# Shaping a nanobody against the strands of a carboxypeptidase regulatory-like domain

How do you grip a protein surface made mostly of beta strands and covered in polar side chains? This site mixes threonines and serines with glutamates and arginines, and offers only scattered hydrophobic residues. A binder must find nonpolar surface to cover while replacing the hydrogen bonds that buried polar groups would otherwise make with water.

The target is a carboxypeptidase regulatory-like domain-containing protein from Chitinibacteraceae, and the binder is a nanobody. All structures and outcomes here come from computation, not from binding measurements.

Target sequence, possibly one domain of the protein: MTRFRKMGTYGALWLALAAPLFAADPAAQPNFVTGGVGDEELASLNAVKPQYNVRLLLTQKDGAYIAGVPVTIVDRKGATVLEAESKGPHLFVQLPDGSYRISATYEGKTLARSVSVKGNAARNVHFAW

Starting nanobody: EVQLVESGGGLVQAGGSLRLSCAASGFSFSGAIATWYRQAPGKEREWVAAILLRGSTYYADSVKGRFTISRDNSKNTVYLQMNSLKPEDTAVYYCNVFVLLVGRPLEEYWGQGTQVTVSS

The predicted pose of the binder on its target:
């Protein structure tokens, strides 16, 4: 459960039966994870990998992995559905069925790929700089 | 026809400020990543700042804390506020736009640049 902003008022504790403020921002992004720096993070990512149908790998051309990469995903209508920074070479996201464009920017250079998502079939995307 | 027009460059004393603008016509900034680059004489073009579709911003280490990139979608314009300018910031500054429209070829556009000169 992700929580963030509580009402800082007596109202949040006003009635035990009152639902807490839904803690999510209405523009909340889809479920995603990122990381893979070191063996322990990689193992954690591999354990949850089946829950995600879009899976990014971010490297330099020679295969060296990178982190700190801004990633943007837009849908068919041009709306941004994800805007996040990678925390390692991997970023996994669960997207509804549809057509998307995924971009990643490293040292000012933007790369992009189009993907179609249907069901739980995995879409593996490799960006290399 | 797509055009990017940079403006706001000029001569400024060290420690001064300038605000660059990049106005787009022929397309909407919606669905685009905007980036500022600069190129000093005899040097390779270098990345300065980027703003993503939801407004996340990223900066080169050399300008962090001094420069701010922003966007005004109602004016179809991206800005670079440059404060605490140094002679090392002297360069031609270029606006770059990478358009992310699903179902179309990926397109990238460059402006012609605006000169910034910072005197000692």
């Amino acid at each position: 459960m992700t929580r963030f902003r509580k009402m800082g008022t007596y109202g949040a504790l006003w009635l035990a039966l009152a639902a807490p403020l839904f803690a999510a921002d209405p523009a909340a992004q889809p479920n995603f994870v990122t990381g893979g720096v070191g063996d322990e993070e990689l193992a954690s990512l591999n354990a949850v990998k089946p829950q995600y149908n879009v899976r990014l790998l971010l490297t330099q051309k020679d295969g060296a992995y990178i982190a700190g990469v801004p990633v943007t995903i837009v849908d068919r209508k041009g709306a941004t559905v994800l805007e996040a920074e990678s925390k390692g070479p991997h970023l996994f996201v669960q997207l509804p069925d549809g057509s998307y464009r995924i971009s990643a920017t490293y040292e000012g250079k933007t790369l992009a790929r189009s993907v179609s998502v249907k069901g739980n079939a995995a879409r593996n995307v490799h960006f290399a700089w | 026809e797509v055009q990017l027009v940079e403006s706001g460059g000029g001569l400024v004393q060290a420690g001064g400020s300038l605000r660059l603008s990049c106005a787009a016509s022929g397309f909407s900034f919606s669905g685009a990543i905007a980036t500022w680059y600069r190129q000093a004489p005899g040097k390779e073009r270098e990345w300065v700042a980027a703003i993503l579709l939801r407004g996340s911003t990223y900066y080169a280490d050399s300008v962090k804390g001094r420069f701010t990139i922003s966007r005004d979608n109602s004016k179809n314009t991206v800005y670079l506020q440059m404060n605490s300018l140094k002679p090392e910031d002297t360069a031609v500054y270029y606006c770059n736009v990478f358009v992310l429209l699903v179902g179309r070829p990926l397109e990238e556009y460059w402006g012609q640049g605006t000169q910034v000169t910072v005197s000692s």

Numbering is sequential along each chain and follows no antibody scheme. In the starting model, the binder's CDR2 gathers around target E83, while CDR3 hydrogen-bonds to target R101 and covers V74, S103, T110 and A112. Binder framework residues Y37 and W47 meet the target loop at G108. Every change below is in the binder, and each round is compared with the running best, initially the starting design.

## Round 1: F29L, R54L, V102P

With F29L, R54L and V102P, the nanobody is a much better predicted binder, and it becomes the running best.

Position 29 in CDR1 has no persistent target contact before or after. In CDR2, L54 gives up the arginine's hydrogen bond to the backbone of target T80, but still lies against T80 and E83 and keeps its own backbone bond to E83. In CDR3, V102 touches target D75, R76, Y100 and R101, whereas P102 rests against R76 and G78.

Elsewhere, binder L100 gains a backbone bond to target R101, binder L106 reaches R113, and binder G55 loses its backbone bond to E83. Proline restricts the backbone and may hold CDR3 in a useful shape, although this round cannot divide the credit among the three changes.

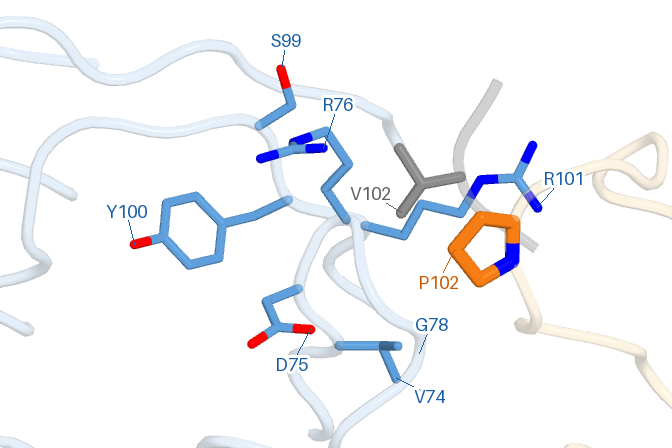
V102P near target D75, R76, G78 and R101, with the old side chain in gray, the new one in orange and target residues in blue. Throughout, dashed lines are the polar contacts of just the one model drawn; a bond that most other predictions lack is treated as absent in the text.

## Round 2: L54S, S56R, P102V

The combination of L54S, S56R and P102V is predicted to be highly damaging. The variant has no reliable docked structure, so only its former contacts can guide the explanation.

Serine offers less surface than L54 for covering target T80 and E83. Arginine at 56 might seem a natural partner for E83, but it replaces a small serine that already bonds to that glutamate through both backbone and side chain. Valine at 102 removes the proline ring beside target R76 and G78. Any of these could contribute, and none is kept.

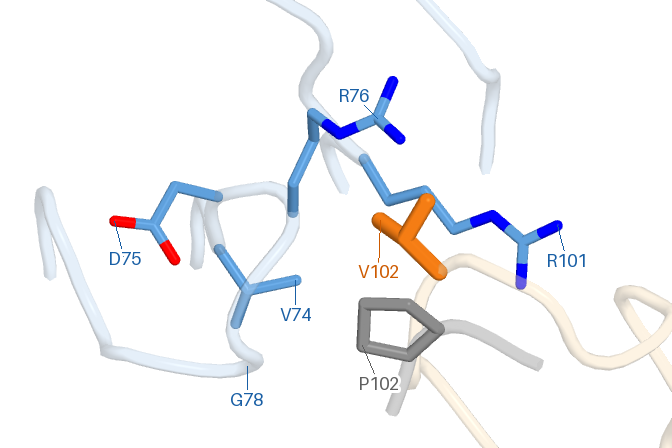
P102V beside target V74, R76, G78 and R101.

## Round 3: I33H, L52A, G55K

Together, I33H, L52A and G55K are computed to be strongly unfavorable, and the running best stays. The model cannot place this variant with confidence.

In the running best, CDR1 residue I33 grazes target T72, S103, T105 and T110, and histidine would put a polar ring there. In CDR2, alanine shortens the leucine that covers target P70 and E83. Lysine replaces a glycine at the edge of E83, offering a complementary charge but costing space and backbone freedom.

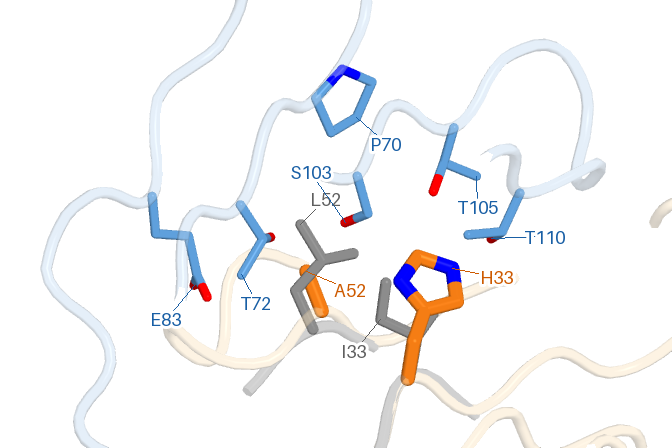
I33H and L52A, laid onto the earlier pose, near target P70, T72, E83 and T105.

## Round 4: L54Q, F98Y, L106P

A variant carrying L54Q, F98Y and L106P is predicted to bind far worse and is set aside. No dependable binding arrangement emerges.

Glutamine makes position 54 more polar where it faces target T80 and E83. In CDR3, F98 lies over target T110 and A112, where tyrosine's added hydroxyl would need room and a partner. Proline at 106 removes a leucine spanning target R101, A112 and R113, along with a backbone NH. Poorer nonpolar packing is a plausible shared cause.

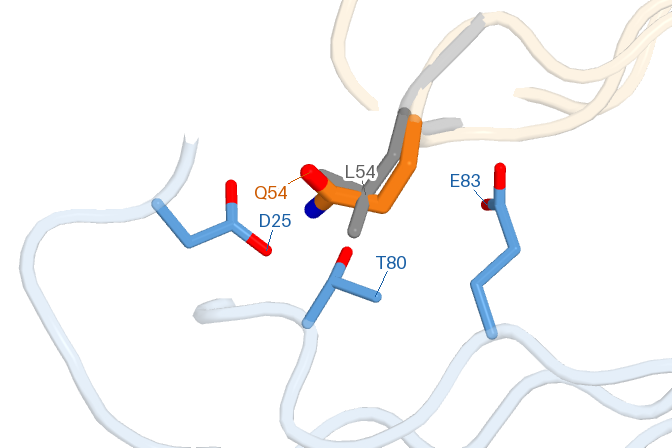
L54Q, laid onto the earlier pose, with target D25, T80 and E83.

## Round 5: I33S, F98D, L106T

I33S, F98D and L106T are jointly predicted to be severely deleterious. Again the docking is too uncertain to interpret, and the running best is unchanged.

All three replace hydrophobic side chains with smaller polar ones. Binder I33 only brushes the target, but F98 and L106 both cover target A112 and its neighbors. Aspartate at 98 could leave a charge poorly solvated beside that methyl group. Threonine at 106 may be too short to lie along the carbon chains of target R101 and R113.

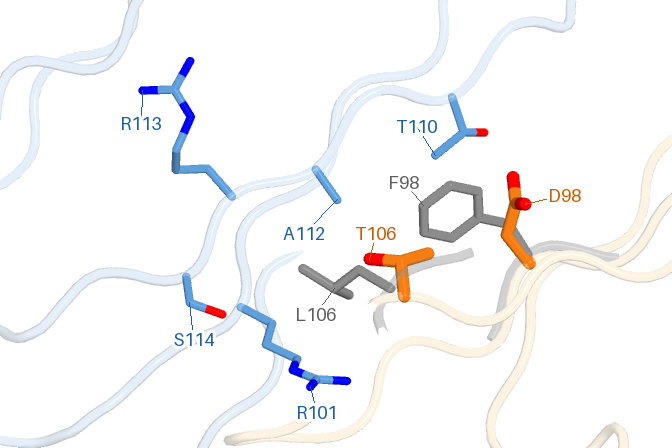
L106T and F98D, laid onto the earlier pose, near target R101, T110, A112 and R113.

## Round 6: F98L, L100Y, L101H

Making F98L, L100Y and L101H in CDR3 gives a much poorer predicted binder, so none carries forward. Its position on the target is unresolved.

Leucine at 98 stays hydrophobic but loses the flat ring over target T110 and A112. Binder L100 fits against target T72, V74 and S103, where tyrosine may be too large. Binder positions 100 and 101 both make backbone bonds to target R101. Histidine could in principle keep such a bond, but crowding next door might displace the whole segment.

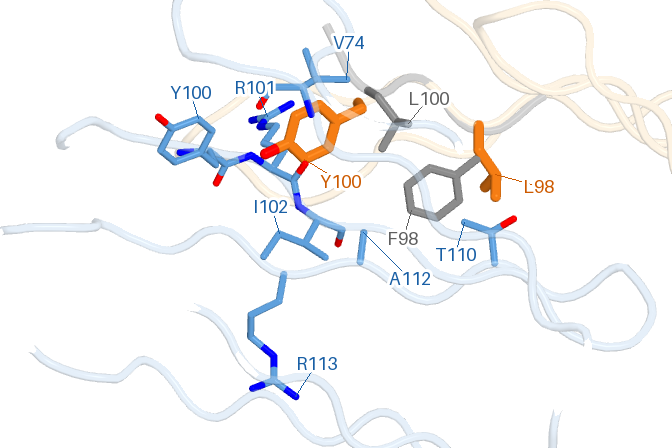
L100Y and F98L, laid onto the earlier pose, near target V74, R101, T110 and A112.

## Round 7: P102V, L106P

Pairing P102V with L106P is computed to be very unfavorable, and both are dropped. The prediction settles on no trustworthy complex.

The pair removes a proline beside target R76 and G78 and puts one where leucine covered R101, A112 and R113. Moving a backbone constraint this way could reshape CDR3. Both changes also appeared in earlier unfavorable combinations, but neither has been isolated.

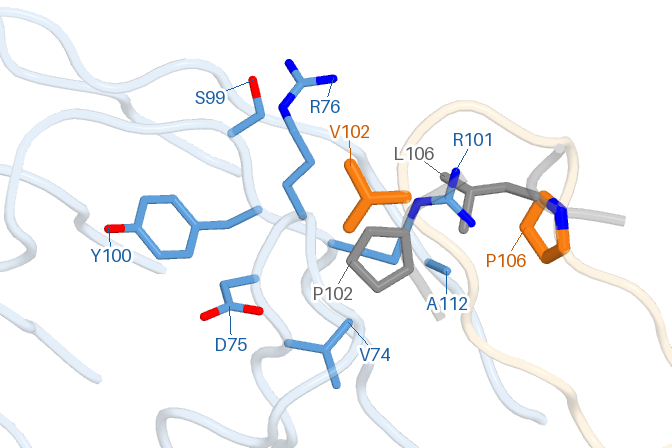
P102V and L106P near target V74, R76, R101 and A112.

## Round 8: G31R

On its own, G31R is predicted to be very damaging, leaving the running best in place.

This CDR1 glycine has no stable target contact, and the variant cannot be docked convincingly, so contacts do not explain the result. The loop may need glycine's flexibility, or arginine may bring unwelcome bulk and positive charge toward the target loop containing K77.

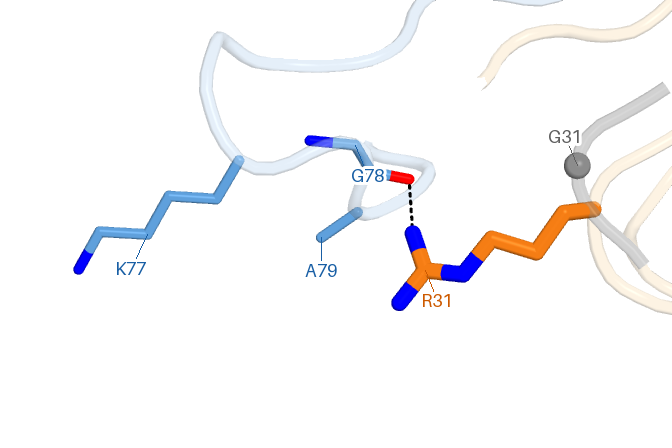
G31R with target K77, G78 and A79.

## Round 9: L101D

The single change L101D is predicted to be advantageous and gives a new running best.

Leucine and aspartate make the same backbone hydrogen bond to target R101, so the contacts show no clear cause. Since this CDR3 position works through its backbone, a smaller polar side chain may suit it better than a leucine with nothing to cover. The negative charge could also complement the arginine, but no salt bridge is seen.

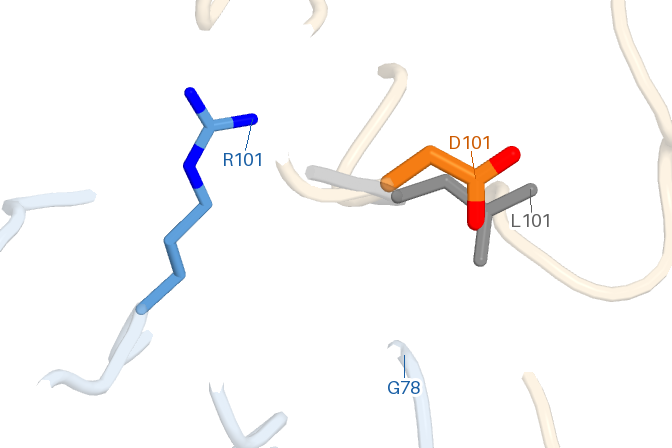
L101D beside target G78 and R101.

## Round 10: A34S, R104Y

With A34S and R104Y added, the design is predicted to bind better, and both join the running best.

Neither alanine nor serine at CDR1 position 34 makes a lasting target contact. In CDR3, Y104 keeps the backbone bond that R104 made to target R101. Removing a positive charge facing an arginine-rich region might help, as might altered loop support. The contacts do not account for the gain, and the two changes cannot be separated.

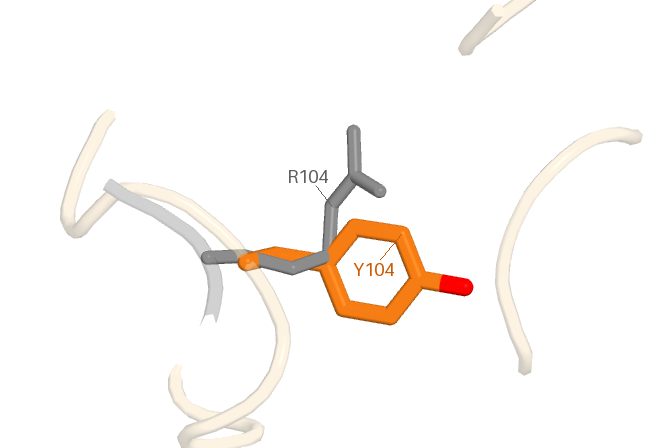
R104Y, with no target residue close enough to be drawn.

## Round 11: P102T

P102T alone is predicted to be strongly deleterious, so proline stays.

In the running best, P102 nestles against target V74, R76 and G78. Threonine loses those contacts and touches R101 instead. This isolates the value of proline over threonine, and it agrees with the earlier results involving valine. The ring probably helps hold the CDR3 turn against this target loop in a way that those branched side chains do not.

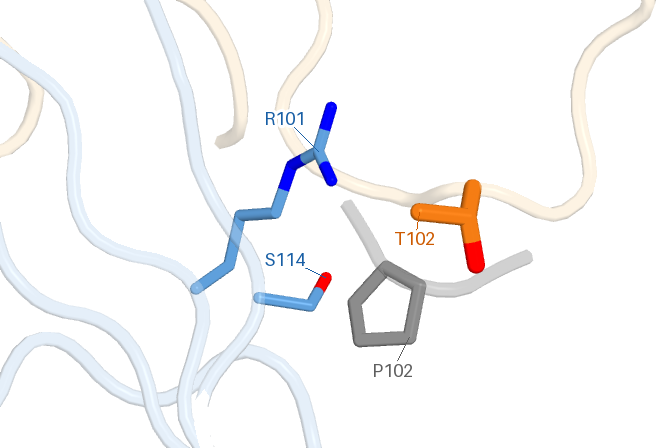
P102T near target R101 and S114, with the old binder laid onto the new pose.

## Round 12: Y58F, L100A

Y58F combined with L100A yields a far poorer predicted binder, and neither is retained.

In CDR2, F58 keeps tyrosine's contact with target P70 and adds E85. In CDR3, A100 merely skims the T72, V74 and S103 patch that leucine covered, and its backbone bond to target R101 disappears. The binder shifts, with P102 leaving target R76 and G78 and L106 leaving R113.

New contacts do form: backbone bonds from binder G55 to E83 and from binder V99 to R101, plus packing between binder S56 and E83. They evidently do not compensate. Losing the leucine is the likelier cause, though it is not tested alone.

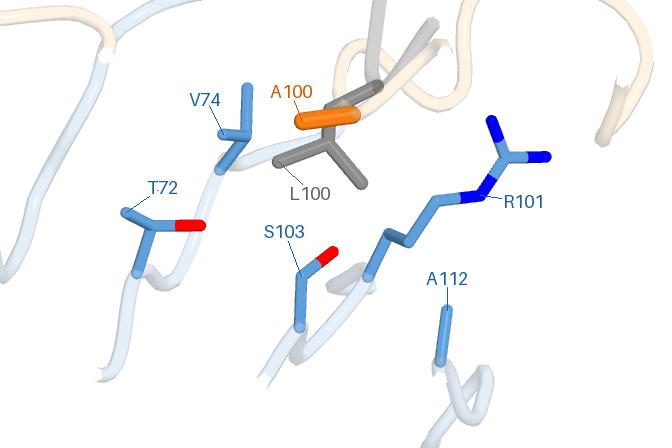
L100A facing target T72, V74, R101 and S103.

## Round 13: L54Y, Y58G

The CDR2 pair L54Y and Y58G is computed to be markedly unfavorable, and the running best holds.

Y54 preserves leucine's contacts with target T80 and E83 and adds a hydrogen bond to the T80 backbone. G58, however, loses the ring that lay against target P70. Aromatic rings pair well with proline, so that loss, or a looser backbone, may outweigh the new bond. Tyrosine at 54 could also carry a cost of its own.

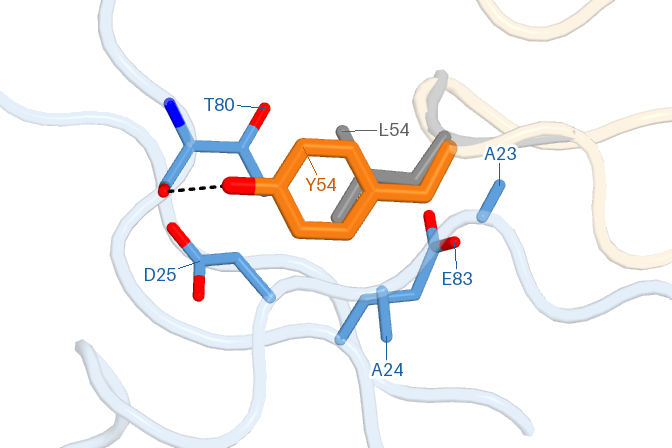
L54Y near target D25, T80 and E83, with the old binder laid onto the new pose.

## Round 14: L52A, L54E, G55L

Introducing L52A, L54E and G55L produces a design predicted to bind much worse, which is discarded. No credible placement is found for it.

All three positions border target E83. Alanine removes most of L52's surface, glutamate at 54 brings a like charge close to E83, and leucine adds bulk to the turn at 55. Repulsion and a distorted CDR2 are both reasonable explanations.

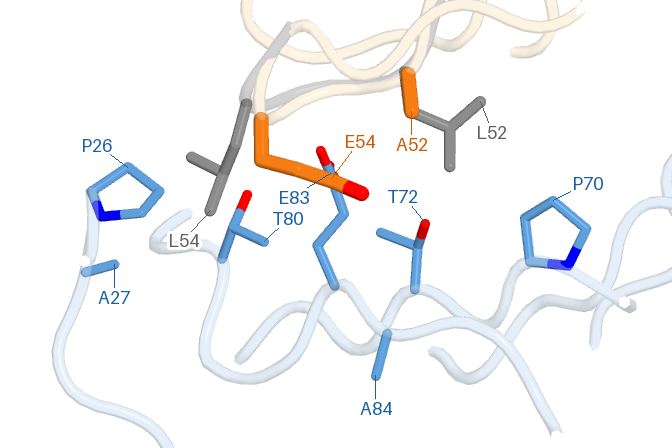
L54E and L52A, laid onto the earlier pose, near target P70, T72, T80 and E83.

## Round 15: S56A, D101S

S56A with D101S is predicted to be roughly neutral, and the running best is not replaced.

A56 loses both the side-chain and backbone bonds to target E83 and barely reaches it. S101 keeps the backbone bond to target R101, while binder Y58 gains a hydrogen bond to target E85. Neither the serine bonds at 56 nor the charge at 101 appears indispensable, although opposing effects could be canceling.

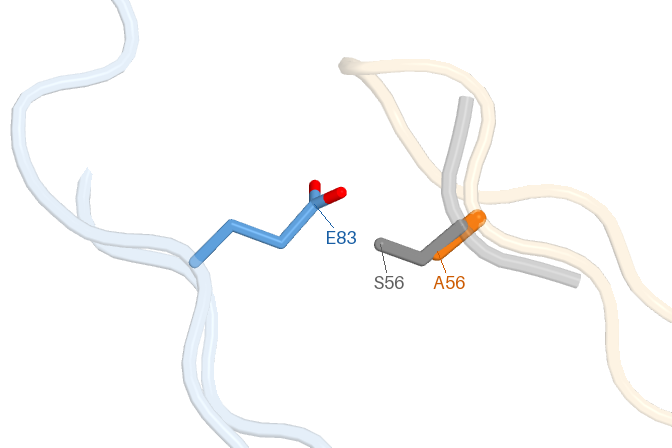
S56A beside target E83.

## Round 16: I33F

By itself, I33F is predicted to be highly damaging and is not adopted. The model offers no secure docking for it.

I33 makes only light contact with target T72, S103, T105 and T110, which might suggest space to fill. Phenylalanine's rigid ring may instead crowd those strands or the binder's own loops. Histidine and serine also appeared here in unfavorable combinations, consistent with a need for a medium-sized aliphatic side chain.

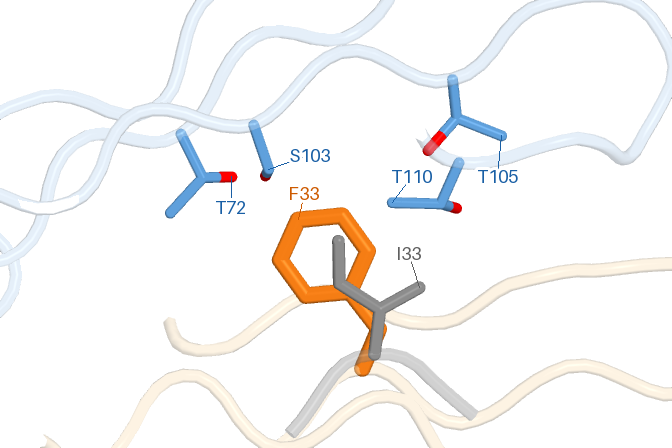
I33F facing target T72, S103, T105 and T110.

## The resulting design

The overall best comes from round 10 and carries F29L, A34S, R54L, L101D, V102P and R104Y. It is predicted to bind far better than the start, with a confidently modelled interface.

Final nanobody: EVQLVESGGGLVQAGGSLRLSCAASGFSLSGAISTWYRQAPGKEREWVAAILLLGSTYYADSVKGRFTISRDNSKNTVYLQMNSLKPEDTAVYYCNVFVLDPGYPLEEYWGQGTQVTVSS

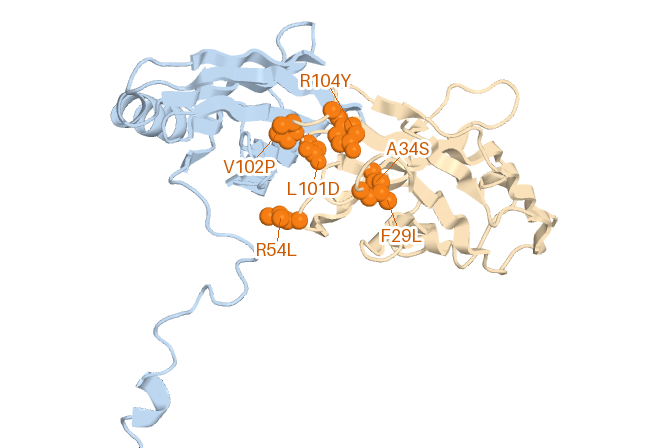
The whole final complex, with the target in pale blue, the binder in pale orange and side chains that differ from the start as orange spheres.

## What this target wants from a binder

The predictions favor backbone hydrogen bonding surrounded by well-fitted hydrophobic side chains. Binder positions 100, 101 and 104 bond to target R101 through their backbones, and positions 53, 54 and 56 do the same with E83. Framework Y37 and W47 contact the G108 loop, but were never varied.

Single changes give the clearest preferences: proline at binder 102 beside target V74, R76 and G78, isoleucine at 33, glycine at 31, and aspartate over leucine at 101, where serine may also serve. Combined changes suggest keeping L100 over target T72, V74 and S103, and F98 and L106 around A112. They also favor leucines at 52 and 54 beside E83 and an aromatic ring at 58 against P70.

The predictions argue against enlarging positions 31 and 33, shrinking the hydrophobic contacts or making them polar, and moving the CDR3 proline. Added charges near E83 appear only in unfavorable combinations, and an extra hydrogen bond does not rescue the designs that give up packing at 58 or 100.